Designing a Minibinder for a Bis(5'-nucleosyl)-tetraphosphatase

How can a small helical protein grip a surface that mixes opposite charges, exposed backbone and a few hydrophobic side chains? Polar groups give up water on binding and need suitable partners in return, while nonpolar groups need a close fit. That is the problem posed by this site on the symmetrical bis(5'-nucleosyl)-tetraphosphatase of Alkalispirochaeta. The structures here are computed, and every statement about binding is inferred from them rather than measured.

Target sequence: MSSFADMIPVIERLERELPRFLSPDRYSHTLRVRQVAEALGRRFSLPLLPVGLAALAHDLERDRSHSDLLSCARERGIPLARRDLAHPVLLHGPVAADRLRREYHVVDEAVLQAVRHHTLGHPCFAEPSHQVGQVLFVADFCDPLRASVDGAMQEEILALADLPCMVREVIARTRAIFGELEEPTEQLYARLNGVNGNGA

Starting binder, 83 residues: MLTPAEQFQQRSREVEEAIDEATTFKEAAKAEAQFQIHQDNYNNAVAEGTPEERRELRRLNREFEERFGRKKAAAKERIRAAQ

Co-folded model of the target and the binder:
């Protein structure tokens, strides 16, 4: 039994529909992120259908207006943090995850959490059950046409031995480029470095 | 008073100038952030626009995205070469 086979029609539907929802630049970014994510998936022996689905879907709602994102979040009961009111574009992850569940019938929690939290990360990405989220978070940063990041740096990150190390380095580099990070990103960083753990 | 299309074009020029003038990856990051804000404002303007305004904004944005994509690639190479 392969629960992942149910993702094939969803992926095919997204391939048809995304060019209508996204600007050419955003759609091209999505395809490049999928390519990076699937390469990581192959390297770490992850199921490729969840990885590809999460990458294809991650920016599904990215080109919606701020008023639409806010209305959608209120209507669907998606939690609104103060940062979301100040920057409604941050809702595109949670709104996309909700749409995947309700309209595309995606039930895989690792995929949904990867899409929901792809922009800021989330402490759940420190858990072994959320490798799809780790992959997507890294792949989004490692888009080869991201002008803000040196290609040599992206190559160094992608050469690291495991996904948690890659996620940590993406966060460290994001802080170096942009300064102070949002709370979920800092919580994830702390979890990956063991700050929250009471490990023996 | 600028029309939506004129406001879009003015902001497009500002964003293009920012990426053209970027000499470090940090400056390129700021230009990419301005691009994202510009795209968010574009999406809002399209949602609120008349059919004629929407058609013109979409045409202008397609042309802008093509130019900015080339400028992004050029900036990445320029900054790397200066390292």

The binder meets the target with its second and third helices. Each design mutates the template, the best binder so far, and is compared with it. Mutated residues always belong to the binder, and the residues they contact belong to the target.

What does Phe25Pro/Ala29Val do? In helix 2, Phe25 rests on the target's Ser148, Val149 and Asp150, and Ala29 on Ser148 and Phe178.

Result: Predicted binding is weaker, and no reliable pose emerges. Proline removes the ring and can strain a helix, while valine may crowd its neighbors. Either could be responsible.

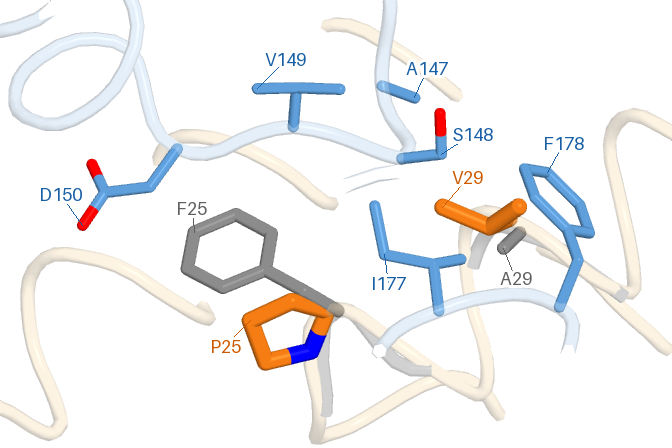
Ala29Val and Phe25Pro overlaid on the earlier pose near Ser148 and Phe178, with old side chains gray, new ones orange and target residues blue. Only one of the repeated predictions is pictured each time, with dashes for its possible hydrogen bonds; the text follows the consensus of the predictions, so the two can differ.

How does Lys26Pro/Asn44Ile fare? Lys26 grazes the target's Ile177, while Asn44, further along helix 2, lies against Ser65 and hydrogen bonds to the His66 backbone.

Result: This is a predicted loss, with the binder's placement uncertain. Isoleucine cannot make that hydrogen bond, and proline may disturb the helix.

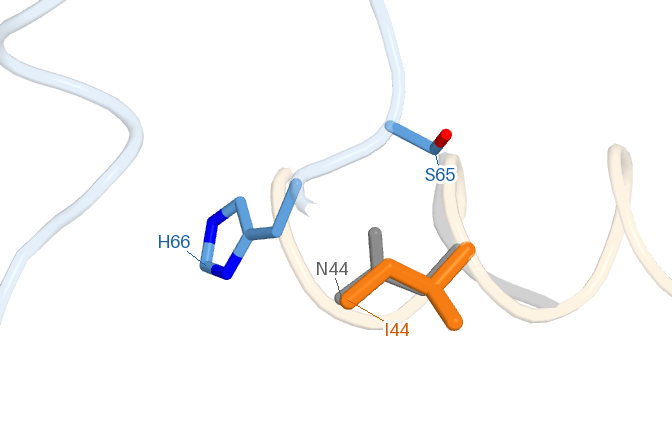
Asn44Ile overlaid on the earlier pose beside target Ser65 and His66.

What follows from Ala28Ser/Asn43Ser? Ala28 touches the target's Ala147, and Asn43 packs against Asp63 and hydrogen bonds to its backbone.

Result: Predicted binding is about the same, so the template stays. Ser43 bonds to Asp63, but Ser28 has no lasting contact. The pose shifts, loosening binder Phe25 while binder Ala33 meets Phe178, so the changes may offset each other.

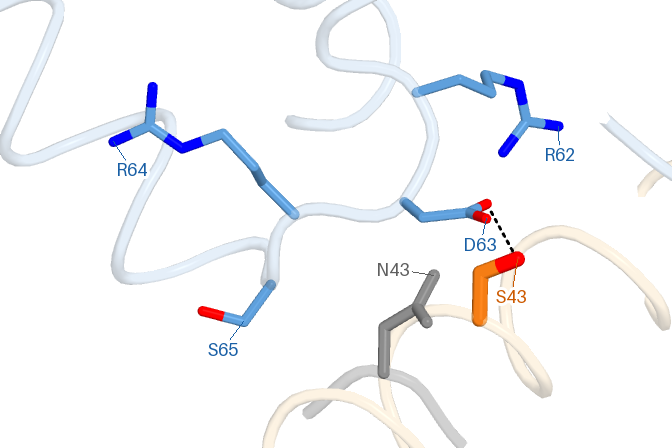
Asn43Ser beside the target stretch from Arg62 to Ser65.

What is the effect of Lys26Phe/Lys76Tyr? Lys26 only brushes Ile177. In helix 3, Lys76 hydrogen bonds to the target backbone at Pro144, Arg146 and Val149, and to Gln154.

Result: The model predicts weaker binding and finds no dependable pose. Lysine's ammonium group can serve several backbone carbonyls at once, which tyrosine cannot, although Phe26 may also contribute.

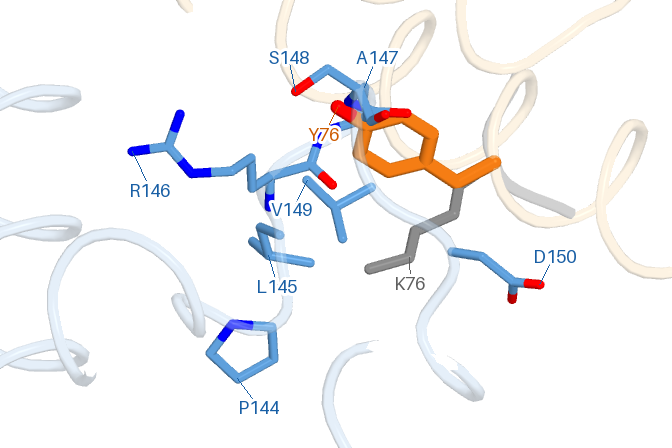
Lys76Tyr overlaid on the earlier pose at the target loop from Pro144 to Asp150.

What happens with Asn43Leu/Glu65Tyr? Asn43 bonds to the Asp63 backbone. Glu65, in helix 3, bonds to the target's Ser23 and the backbone of Asp25.

Result: A predicted loss follows, without a trustworthy pose. Leucine offers no side-chain hydrogen bond, and tyrosine may be too bulky to take over from glutamate.

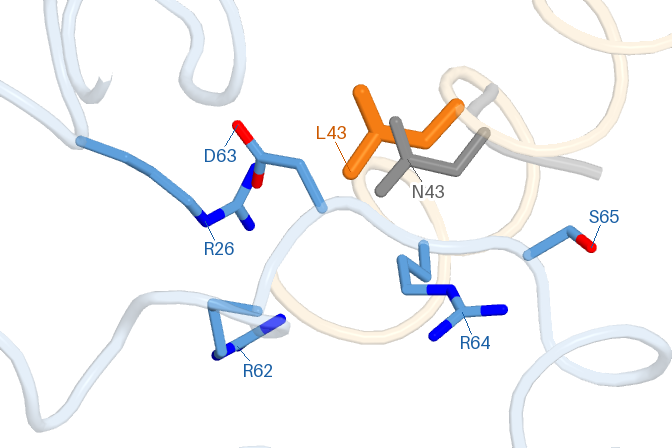
Asn43Leu near target Arg62, Asp63 and Arg64.

How does Phe25Ile/Phe35Trp/Lys76Met compare? Phe25 covers target residues 148 to 150, Phe35 lies against Asp25, and Lys76 bonds to the loop backbone.

Result: Predicted binding is weaker, and the pose is unresolved. Methionine has roughly lysine's shape without its charged tip, a plausible cost, but both ring changes confound the comparison.

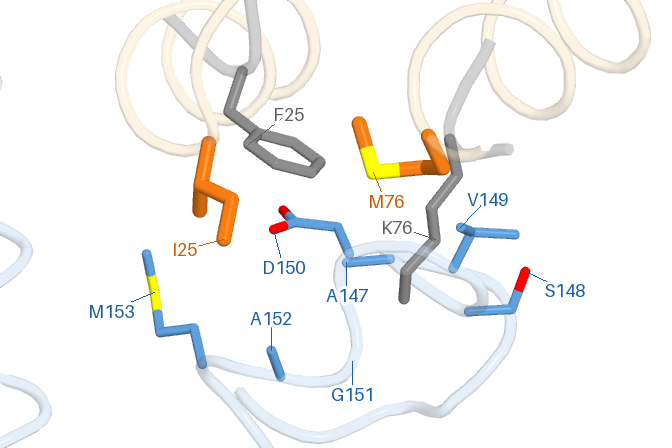
Lys76Met and Phe25Ile near target Ala147 through Met153.

What does Gln36Asp/Gln39Arg do? In helix 2, Gln36 hydrogen bonds to the target's Arg26 and Arg62, while Gln39 has no lasting partner.

Result: The predicted gain is large, and this becomes the template. Arg39 forms salt bridges with Asp25 and Asp63, bonds to Ser23 and packs against Arg26, despite the positive charges nearby. Asp36 only grazes the two target arginines, though its charge may suit them. The new polar network could explain the gain, but neither mutation is tested alone.

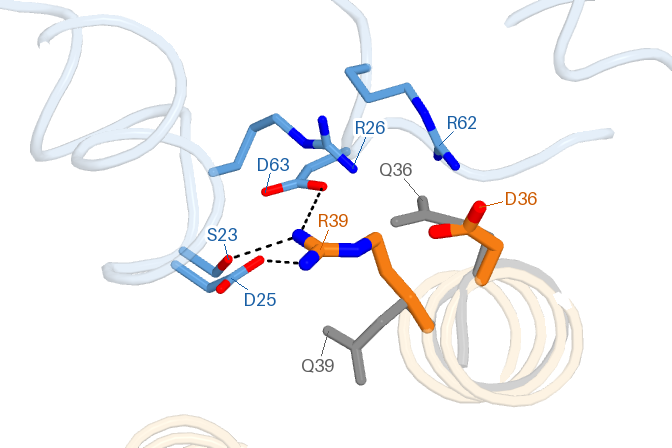
Gln39Arg and Gln36Asp among target Ser23, Asp25, Arg26, Arg62 and Asp63.

What follows from Ala29Gly/His38Gln? Ala29 sits against the target's Ser148 and Phe178, and His38, also in helix 2, makes no steady contact.

Result: Predicted binding is stronger, and both mutations are carried forward. Gly29 scarcely touches the target, and Gln38 has no partner. Elsewhere, binder Lys26 settles against Ile177 and Lys72 bonds to the Leu145 backbone, while Glu32 and Asp40 lose hydrogen bonds. Removing a methyl group may let the helix reseat, but the contacts give no clear explanation.

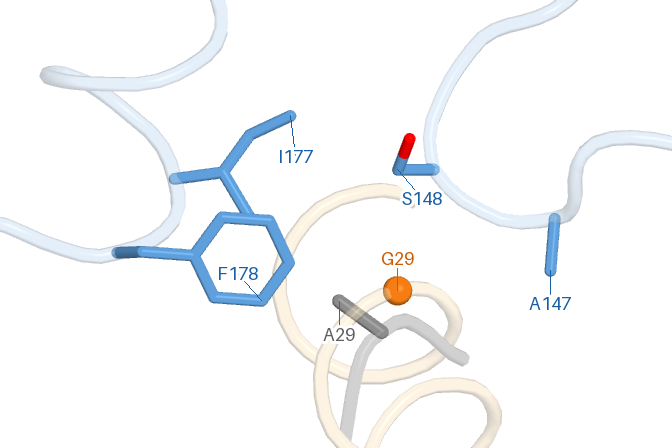
Ala29Gly facing target Ala147, Ser148, Ile177 and Phe178.

How does Phe25Pro/Lys30Arg/Gln83Phe fare? Phe25 lies on target residues 148 to 150, Lys30 rests on Phe178, and the terminal Gln83 skims Asp150.

Result: The predicted loss is large, and no convincing pose remains. Proline again replaces a ring that spans three target residues, making it a likely but unproven cause.

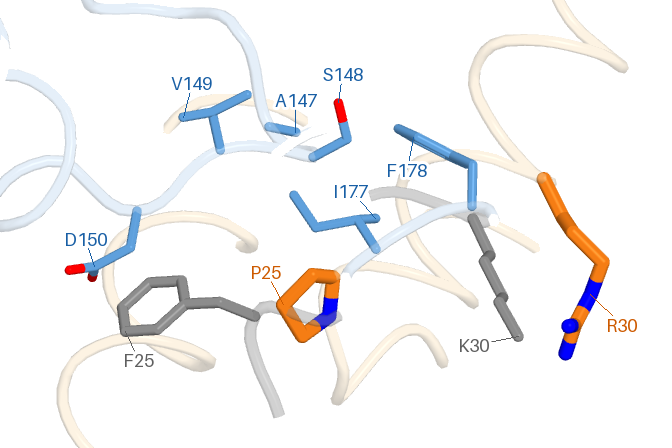
Phe25Pro and Lys30Arg near target Ser148, Val149, Asp150 and Phe178.

What is the effect of Arg11Lys/Lys30Arg/Gly69Leu? Lys30 packs against Phe178. Arg11 in helix 1 and Gly69 in helix 3 have no steady partners.

Result: Predicted binding is essentially unchanged, and the template is retained. Arg30 keeps Phe178 and adds a bond to the Ile177 backbone, Leu69 reaches Asp25, and Lys11 remains unengaged. Added contacts need not bring a predicted gain.

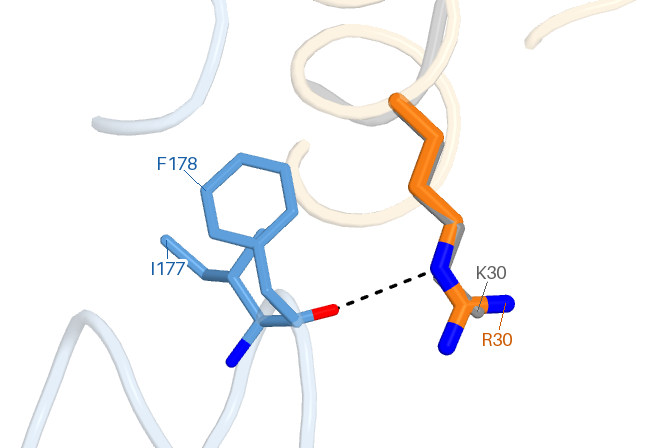
Lys30Arg beside target Ile177 and Phe178.

What happens with Asp40Glu/Asn43Arg? Asp40 forms a salt bridge with the target's Arg62 and packs against His66 and Val89. Asn43 bonds to Asp63, including its backbone.

Result: Predicted binding is much weaker. Glu40 keeps only His66. Arg43 makes a salt bridge with Asp63, but binder Arg39 loses its bridge to Asp25 and Asn44 its bond to His66. The longer side chains probably disrupt a closely spaced network, even though position 40 keeps its charge.

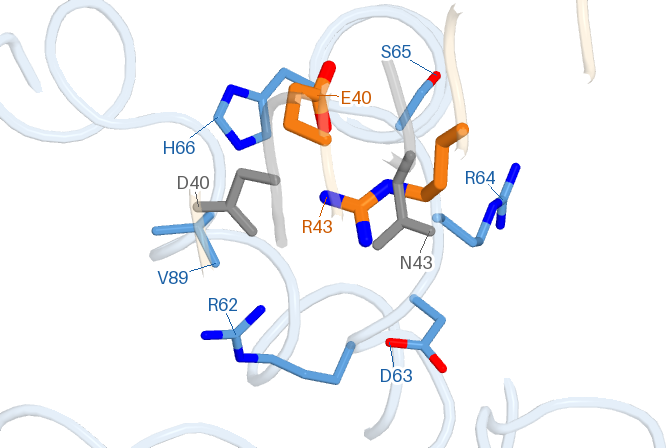
Asn43Arg and Asp40Glu near target Arg62, Asp63, His66 and Val89.

How does Asp40Gln/Glu65Asn/Arg80Gln compare? Asp40 pairs with Arg62. In this template, Glu65 just reaches the target's Ser23 and Asp25, and Arg80 has no stable contact.

Result: This brings a large predicted loss. Gln40, Asn65 and Gln80 bond to the target backbone at Arg64, Asp25 and Gly151, respectively. Binder Asp36 now pairs with Arg62, while Arg39 loses its links to Ser23 and Asp25. The new bonds apparently cannot replace the original network around Asp40.

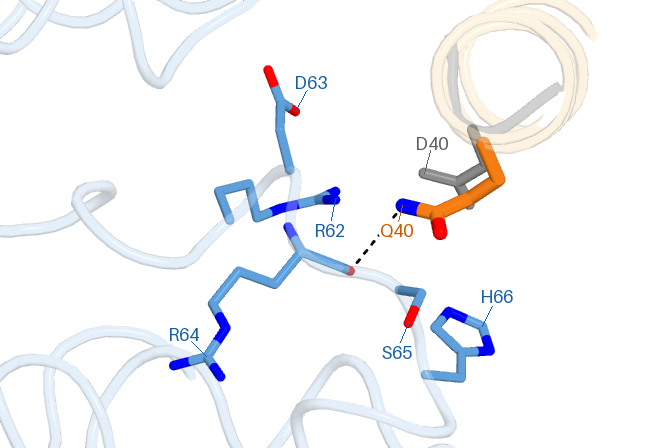
Asp40Gln near target Arg62 through His66, with the old binder overlaid on the new pose.

What does Lys30Arg/Gln34Leu do? Lys30 leans on the target's Phe178, while Gln34, a turn further along helix 2, has no regular partner.

Result: The outcome is a predicted loss. Arg30 only skims Ile177 and Phe178, and Leu34 gains no contact. Arg30 also appeared in a design with unchanged predicted binding, so Leu34 or the combination may matter. The contacts leave this open.

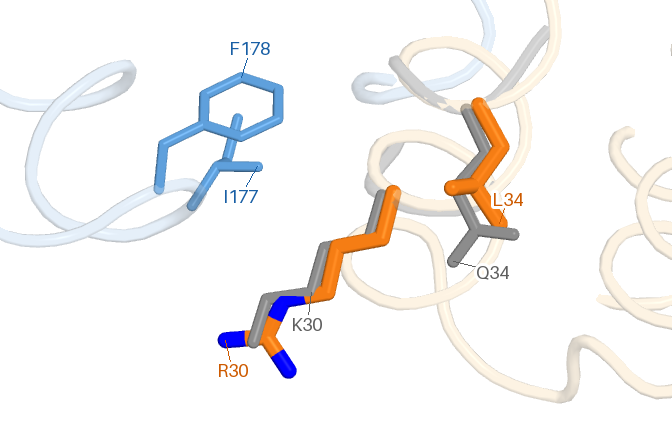
Lys30Arg and Gln34Leu with target Ile177 and Phe178.

What follows from Phe25Ile/Lys72Ala/Gln83Leu? Phe25 covers target residues 148 to 150, and Gln83 grazes Asp150. Lys72, in helix 3, bonds to the Leu145 backbone and packs against Leu145 and Ala147.

Result: Predicted binding is far weaker, with no reliable placement. Alanine lacks lysine's reach and isoleucine lacks the flat ring, so two holds on the same loop may be lost together.

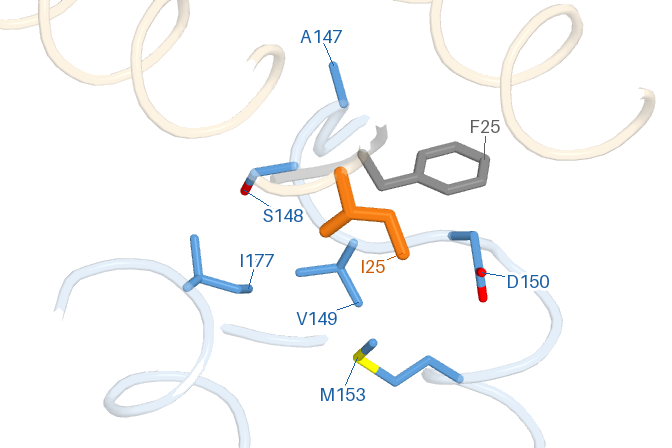
Phe25Ile near target Ser148, Val149 and Asp150.

How does Gln7Lys/Phe35Tyr/Arg39Asn fare? Gln7 in helix 1 has no steady contact, and Phe35 brushes the target's Asp25. Arg39 bonds to Ser23 and bridges Asp25 and Asp63, close to the positive Arg26.

Result: A predicted gain makes this the new template. Tyr35 hydrogen bonds to Asp25 and Asn39 to Arg26, the backbone of binder Asp36 bonds to Arg62, and Lys7 stays unengaged. Tyrosine may take over Asp25 while asparagine relieves repulsion from Arg26. Whichever matters more, the Arg39 salt bridges are dispensable in this combination.

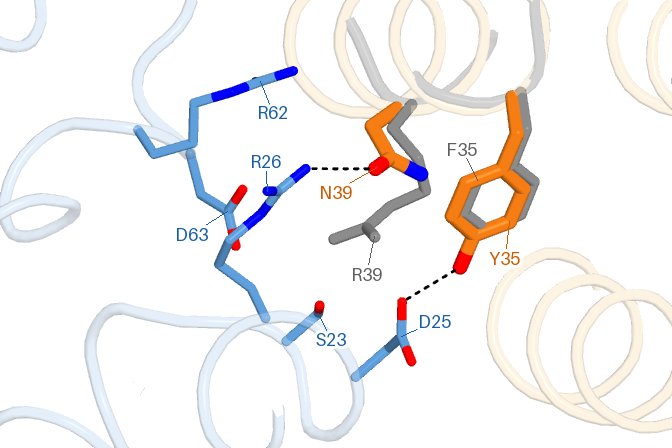
Arg39Asn and Phe35Tyr near target Asp25, Arg26, Arg62 and Asp63.

What is the effect of Lys26Trp/Arg80His? Lys26 packs against the target's Ile177, and Arg80, in helix 3, lightly touches Asp150 and Gly151.

Result: Weaker binding is predicted. Trp26 keeps the Ile177 packing and adds a bond to its backbone, but His80 has no steady contact and binder Ala33 leaves Phe178. The bulky ring may displace helix 2, or losing the positive charge near Asp150 may count.

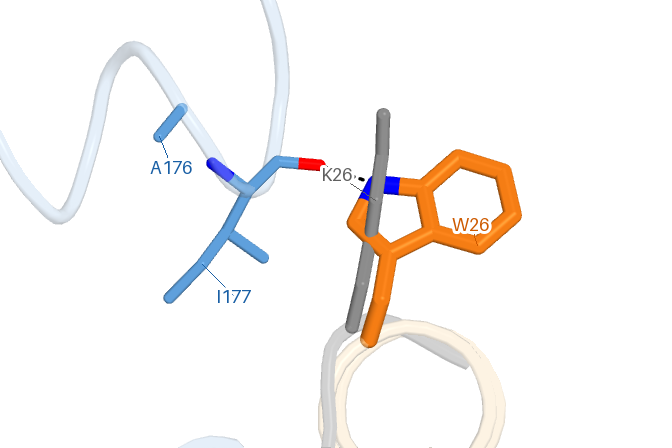
Lys26Trp beside target Ala176 and Ile177.

What happens with Ala28Val/Asp40Phe/Lys76Val? Ala28 touches Ala147, and Asp40 pairs with Arg62. Lys76 bonds to the target backbone at Pro144 and Arg146 and lies against Ala147.

Result: There is a large predicted loss and no settled pose. Two charged anchors become nonpolar at once, which probably leaves their partners unsatisfied, and Val28 may crowd the loop.

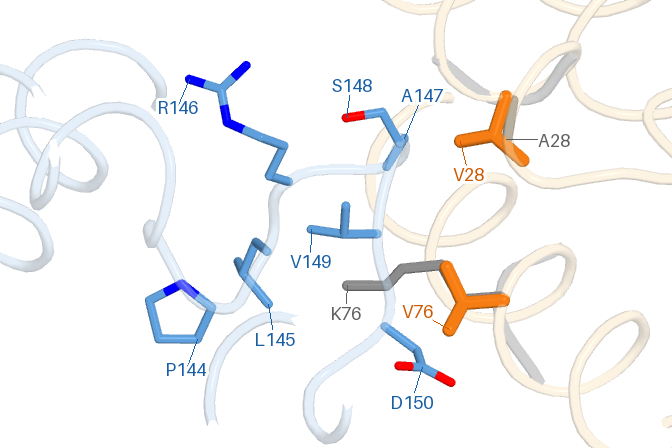
Lys76Val and Ala28Val overlaid on the earlier pose at target Pro144 through Asp150.

How does Phe25Asn/Lys26Val/Glu65Tyr compare? Phe25 rests on target residues 148 to 150, and Lys26 on Ile177. Glu65 bonds to Ser23, near the like charge of Asp25.

Result: Predicted binding is much weaker, and the pose is uncertain. The smaller residues probably give up packing at the start of helix 2, although Tyr65 has also accompanied an earlier loss.

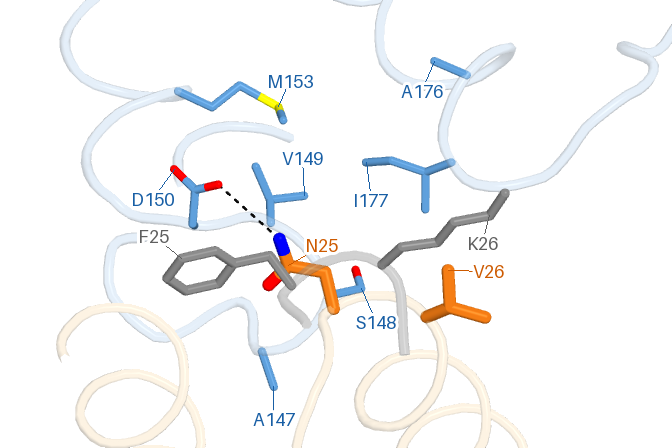
Phe25Asn and Lys26Val near target Ser148, Val149, Asp150 and Ile177.

The best design overall is the template that carries Gln7Lys/Ala29Gly/Phe35Tyr/Gln36Asp/His38Gln/Gln39Asn relative to the start. Its predicted binding is far stronger, and its interface is modelled with confidence.

Final sequence: MLTPAEKFQQRSREVEEAIDEATTFKEAGKAEAQYDIQNDNYNNAVAEGTPEERRELRRLNREFEERFGRKKAAAKERIRAAQ

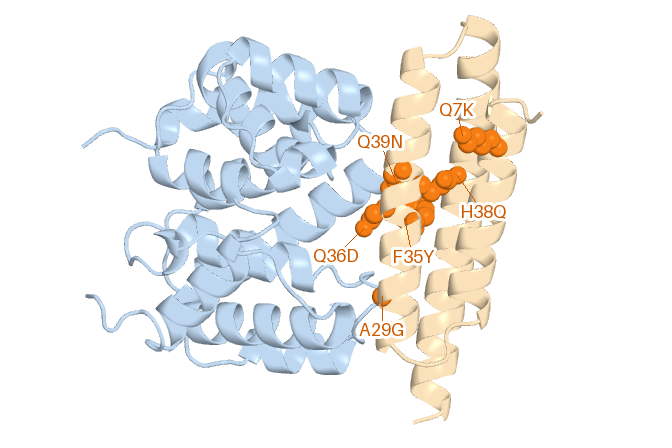
The final complex, with the target pale blue, the binder pale orange and side chains that differ from the start as orange spheres.

What does this target want from a binder? Because mutations came in groups, individual preferences remain inferences. At the target loop from Pro144 to Asp150, the predictions favor an aromatic ring at binder position 25, a small Ala28, and Glu32, Lys72 and Lys76 to hydrogen bond with the backbone. Nearby, Lys26 and Ala33 pack against the target's Ile177 and Phe178, and glycine is accommodated at binder position 29.

At the charged patch, they favor polar side chains of the proper length. Binder Asp36 pairs with target Arg26 and Asp40 with Arg62. Binder Tyr35, Asn39, Asn43, Asn44 and Glu65 hydrogen bond to target Asp25, Arg26, Asp63, His66 and Ser23, respectively.

The predictions argue against proline in helix 2, nonpolar substitutes for the hydrogen-bonding residues, and replacing Phe25, Asp40 or Lys76: every design that changed one of those three showed a predicted loss. An extra contact seems worthwhile only when the surrounding network still fits.